Biochemist: The target is a tetratricopeptide repeat protein from Streptosporangiales: DHPHTLASRANLAGVLADRGRWEEAEAEERAVYQAFSRVLGEDHPETLTSRANLANVLGQRGRWEEAEAEQRATLEVRRRVLGEDHPETLTSRANLAGVLADRGRWEEAEAEHRAVYQAFSRVLGE

The starting design is a 63-residue minibinder: MESKKEILKKMLKEAPISELAGLIILLNHVKNDYPLTKESFEELKRKNGFSPSKKIKKFIEEL

Where does it sit?

Structural biologist: Across the target's helices. Binder helices 1 and 2 cover a largely nonpolar surface including target Ala94, Val116, Phe120 and Leu124. Helix 3 and the following loop meet a more polar patch around target Asp18 and Asn53. All structures and outcomes here are computed, with nothing measured in a lab.

Biochemist: What do the substitutions K9L and L20H do in the first round?

Structural biologist: Binder Lys9, in helix 1, rests on target Leu124; Leu20, in helix 2, nestles against target Ala94, His113 and Val116. Predicted binding is greatly reduced, and no reliable pose emerges. Polar histidine may suit leucine's greasy niche poorly, though either substitution could be responsible.

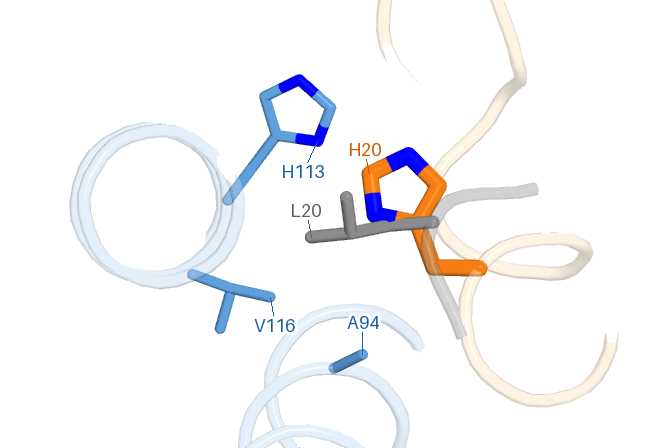
L20H beside target Ala94, His113 and Val116, with the old side chain gray, the new one orange and target residues blue. Here and below, any dashes link polar atoms that lie close in one sampled model; the text follows the consensus of the predictions, so the two can differ.

Biochemist: From the starting design again, what about I17K with N28E?

Structural biologist: Both lie in binder helix 2, where Ile17 contacts target Ala97, Ala109 and His113, and Asn28 meets target Pro87. The pair is predicted to be very harmful. The binder's placement becomes uncertain, perhaps because the alanines cannot compensate for burying a charge.

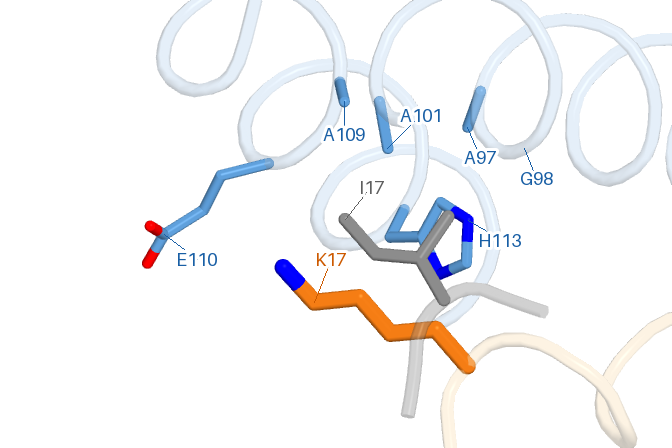
I17K among target Ala97, Ala101, Ala109 and His113.

Biochemist: And K13Y with I24V?

Structural biologist: Binder Lys13 leans on target Tyr117, and Ile24, in helix 2, on target Leu90 and Phe120. Predicted binding is sharply reduced, leaving no trustworthy contacts. Valine might underfill isoleucine's space, or the new tyrosine might crowd helix 1.

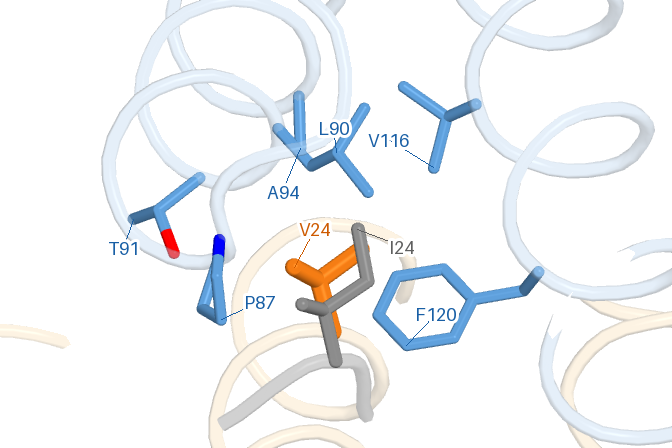
I24V near target Leu90, Val116 and Phe120.

Biochemist: How do K31L and G49S fare?

Structural biologist: Binder Lys31, in helix 2, lies against target Val123 and Leu124, while the backbone of loop residue Gly49 hydrogen-bonds to target Asn53. Predicted binding is reduced. Leucine keeps only the Leu124 contact, and serine touches Asn53 without the hydrogen bond. Either loss could matter.

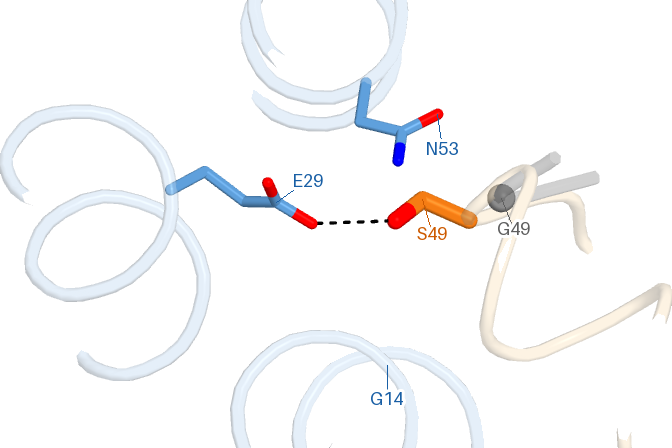
G49S with target Gly14, Glu29 and Asn53.

Biochemist: What happens with I24E and E42I?

Structural biologist: Binder Ile24 sits against target Leu90 and Phe120; Glu42, in helix 3, is near the similarly charged target Asp18. This round is predicted to be very harmful, with no dependable pose. Burying a carboxylate at position 24 probably costs more than any relief of repulsion repays.

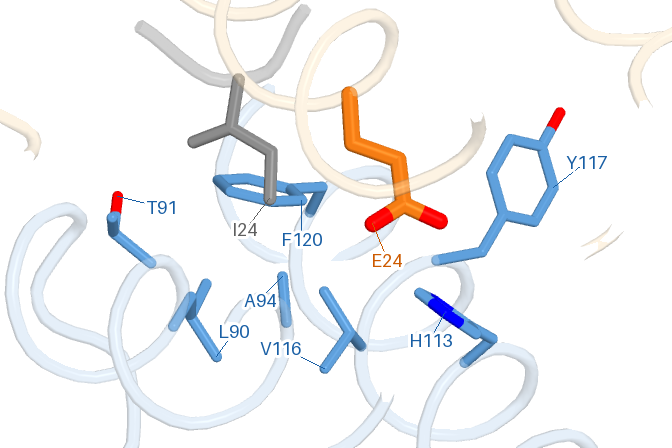
I24E facing target Leu90, Ala94 and Phe120.

Biochemist: What about K9T and N48G?

Structural biologist: Binder Lys9 contacts target Leu124, and Asn48, in helix 3, only grazes target Asn53 and Asn56. Predicted binding is essentially unchanged, so the starting design remains the running best. Thr9 scarcely reaches Leu124, Gly48 skims target Asn53 and Thr91, and a backbone hydrogen bond to Asn53 passes from binder Lys47 to Arg46. Neither original side chain seems essential.

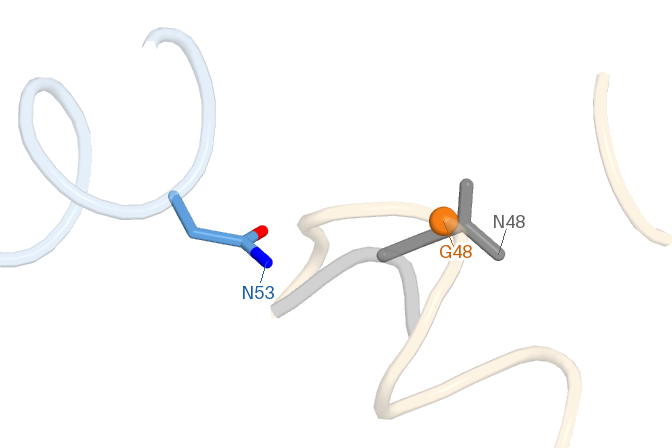
N48G next to target Asn53.

Biochemist: Suppose I17K comes with K45I?

Structural biologist: Binder Ile17 fits against target Ala97, Ala109 and His113, and Lys45, in helix 3, against target Asp18. Predicted binding is greatly reduced, without a credible pose. Lysine at 17 is again suspect, although removing a positive charge beside Asp18 could also hurt.

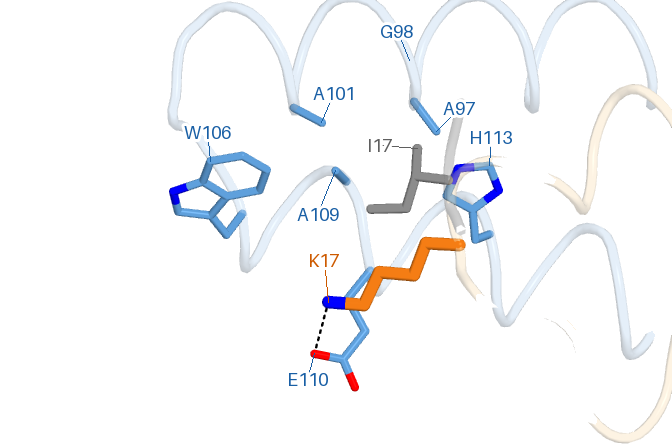
I17K near target Ala97, Trp106, Ala109 and His113.

Biochemist: And two histidines, N28H and R46H?

Structural biologist: Binder Asn28 touches target Pro87, while Arg46, in helix 3, lies over target Gly14. Together they are predicted to be very harmful. No clear arrangement emerges to explain it; rigid rings may simply fit these spots badly.

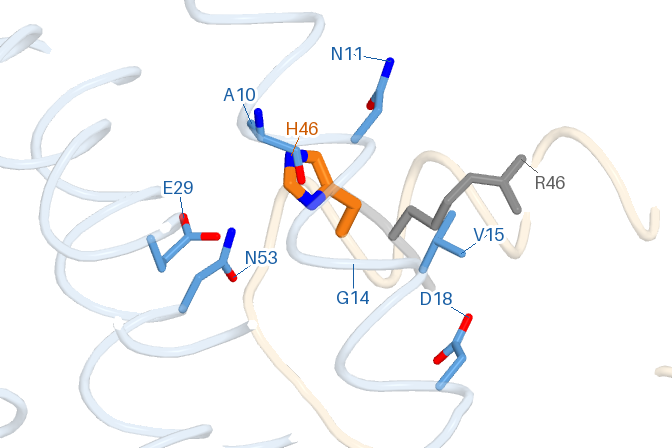
R46H beside target Asn11, Gly14, Val15 and Asp18.

Biochemist: What comes of L20N with G49R?

Structural biologist: Binder Leu20 fills the space by target Ala94, His113 and Val116, and Gly49 bonds through its backbone to target Asn53. Predicted binding is severely reduced, and the pose is unresolved. Asparagine plausibly sacrifices nonpolar packing, while arginine may crowd the loop.

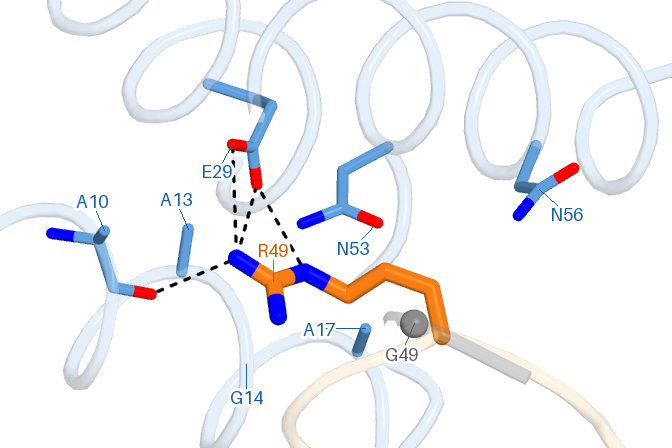
G49R among target Gly14, Glu29, Asn53 and Asn56.

Biochemist: How about L20Y and A21L?

Structural biologist: Next to binder Leu20 in that same niche, Ala21 lightly brushes target Thr91, Ala94 and Asn95. The combination is predicted to be very harmful. With no reliable placement, I can only infer that enlarging both neighbors overfills the space.

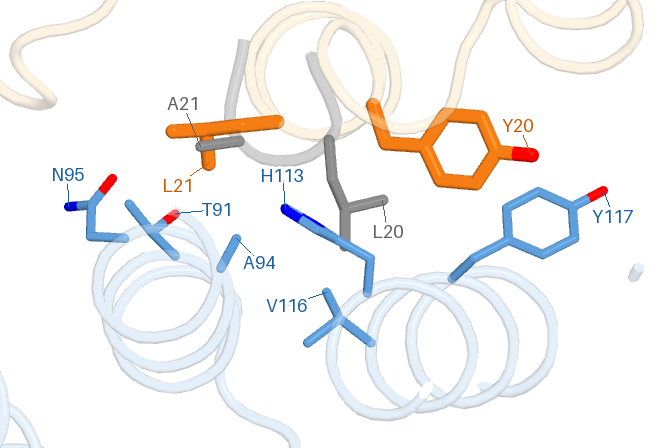
L20Y and A21L with target Thr91, Ala94, Asn95 and His113.

Biochemist: What do I17N and L27D do?

Structural biologist: Binder Ile17 covers target Ala97, Ala109 and His113; Leu27, further along helix 2, covers target Phe120 and Leu124. Predicted binding is greatly reduced. The new contacts are uncertain, but polar groups probably shed water here for little return.

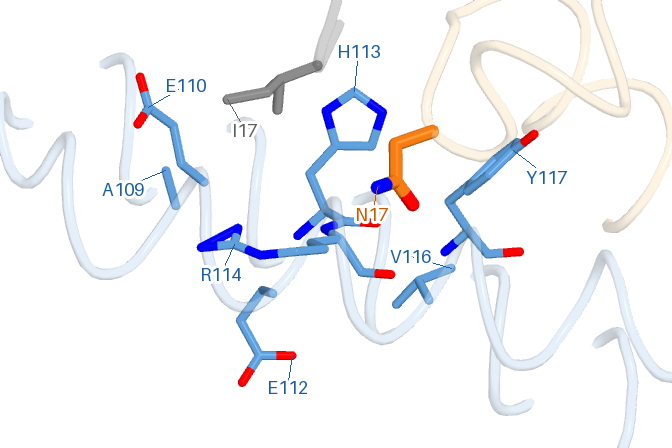
I17N, laid onto the earlier design's pose, near target Ala109, Glu110 and His113.

Biochemist: And L20F with L27G?

Structural biologist: Binder Leu20 meets target Ala94, His113 and Val116, and Leu27 meets target Phe120 and Leu124. This pair is predicted to be very harmful too, yielding no convincing pose. Phenylalanine may be the wrong shape despite being nonpolar, while glycine removes packing and tends to destabilize helices.

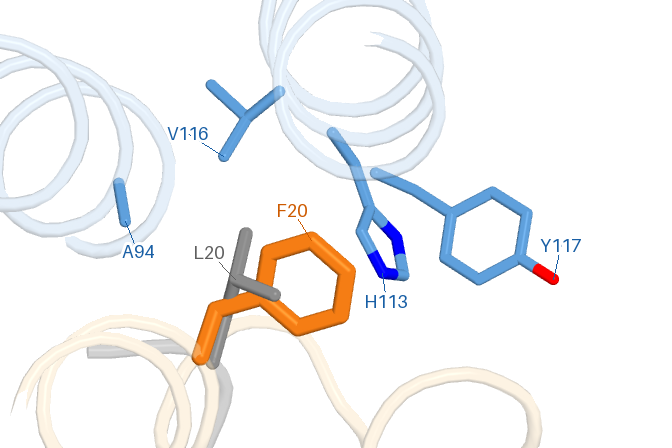
L20F against target Ala94, His113, Val116 and Tyr117.

Biochemist: Where do A21S and N48Q lead?

Structural biologist: Both binder positions start with marginal contacts, Ala21 to target Thr91, Ala94 and Asn95, and Asn48 to target Asn53 and Asn56. Predicted binding is reduced. Ser21 hydrogen-bonds to target His113 and touches Ala94 and Val116; Gln48 contacts target Glu88 and hydrogen-bonds to Thr91 and, through its backbone, Arg78. However, the binder shifts. Despite further new contacts, its Lys9, Leu12 and Ile17 lose target Leu124, Tyr117 and Ala97, respectively. That lost packing may outweigh the added bonds.

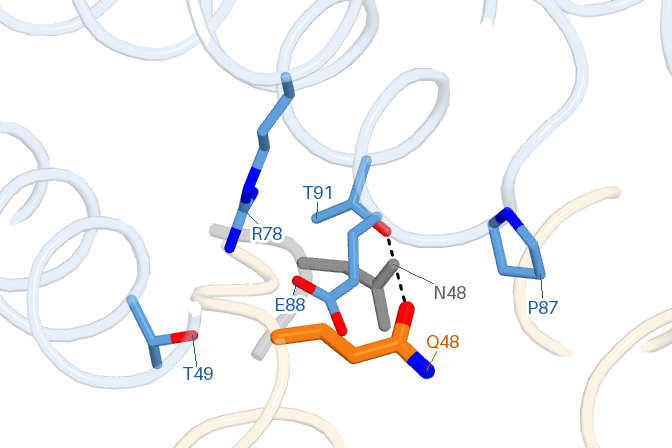
N48Q, with the old binder laid onto the new pose, near target Arg78, Glu88 and Thr91.

Biochemist: Still from the starting design, what about N48Y and S51K?

Structural biologist: Binder Asn48 grazes target Asn53 and Asn56, and Ser51, in the loop, just reaches target Trp22. Predicted binding is improved, making this the running best. Tyr48 skims the same asparagines plus target Glu88, Lys51 stays marginal at Trp22, and binder Lys9 loses its packing against target Leu124. These contacts do not explain the gain.

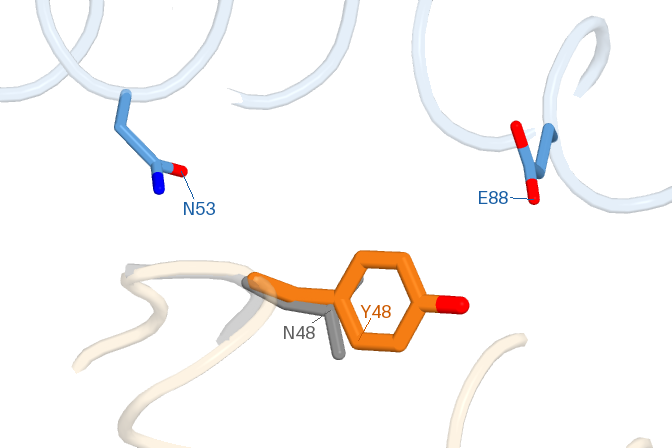
N48Y beside target Asn53 and Glu88.

Biochemist: With those carried forward, what do P16E and G49A do?

Structural biologist: In the running best, loop residue Pro16 brushes target His113, and Gly49 now only grazes target Asn53 and Asn56. The pair is predicted to be helpful, and both are kept. Glu16 remains peripheral, while Ala49 settles against Asn53 and makes a backbone hydrogen bond to Asn56. Binder Ile17 also gains target Ala101. A methyl group may seat the loop better, though neither substitution is tested alone.

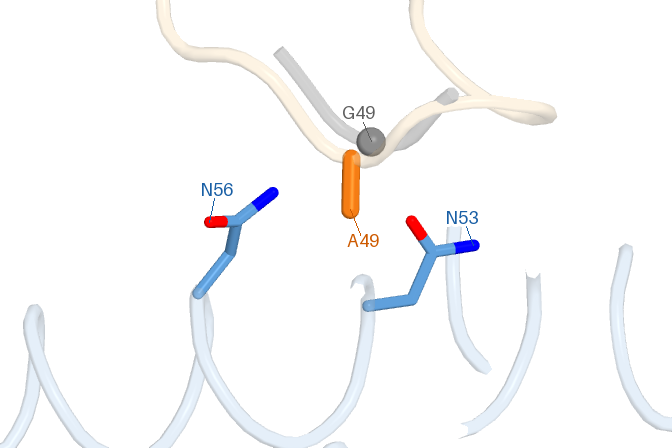
G49A with target Asn53 and Asn56.

Biochemist: On that design, how do L12Y and K31Q fare?

Structural biologist: Binder Leu12, in helix 1, rests on target Tyr117 and Phe120, and Lys31 on target Val123 and Leu124. Predicted binding is reduced, so neither is kept. Tyr12 retains both aromatic contacts, adds Leu124 and hydrogen-bonds to the target backbone at Tyr117 and Ser121. Gln31 keeps Leu124 but trades packing on Val123 for a bond to its backbone. Elsewhere, binder Arg46 and Tyr48 lose hydrogen bonds to target Asn11 and Asn56, suggesting that local gains disturb the polar patch.

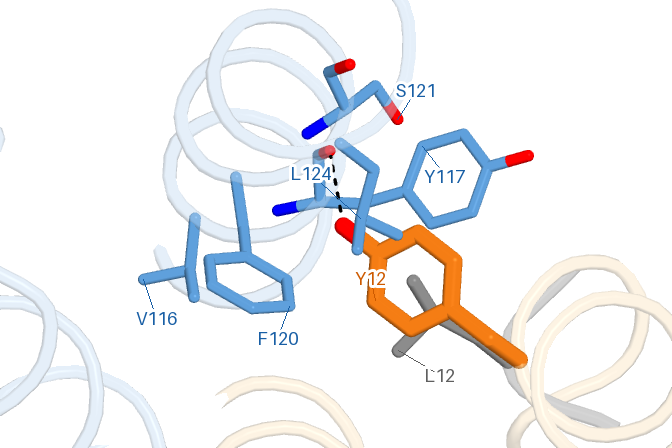
L12Y near target Tyr117, Phe120, Ser121 and Leu124.

Biochemist: Which design is best overall?

Structural biologist: The one carrying P16E, N48Y, G49A and S51K. Its interface is confidently modelled, and predicted binding is greatly improved over the start: MESKKEILKKMLKEAEISELAGLIILLNHVKNDYPLTKESFEELKRKYAFKPSKKIKKFIEEL

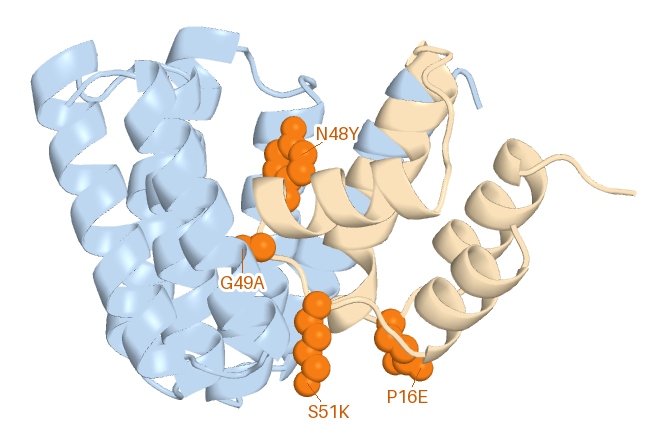
The final complex, with the target pale blue, the binder pale orange and side chains that differ from the start as orange spheres.

Biochemist: So what does this target want from a binder?

Structural biologist: The predictions favor an aliphatic face on binder helix 2, with Ile17, Leu20, Ile24 and Leu27 covering the target's nonpolar surface from Leu90 to Leu124, flanked by binder Leu12 and the long chain of Lys31. At the polar patch, the best model has binder Lys45 forming a salt bridge with target Asp18, Arg46 hydrogen-bonding to target Asn11, and the backbone of residues 47 to 49 bonding to target Asn53 and Asn56. Binder Tyr48 with Lys51 is favored, as is small Ala49 with Glu16.

Because substitutions come in pairs, individual preferences remain inferences. Still, the predictions argue against making the aliphatic face charged, polar, bulkier or smaller, and against adding hydrogen bonds at the expense of existing contacts.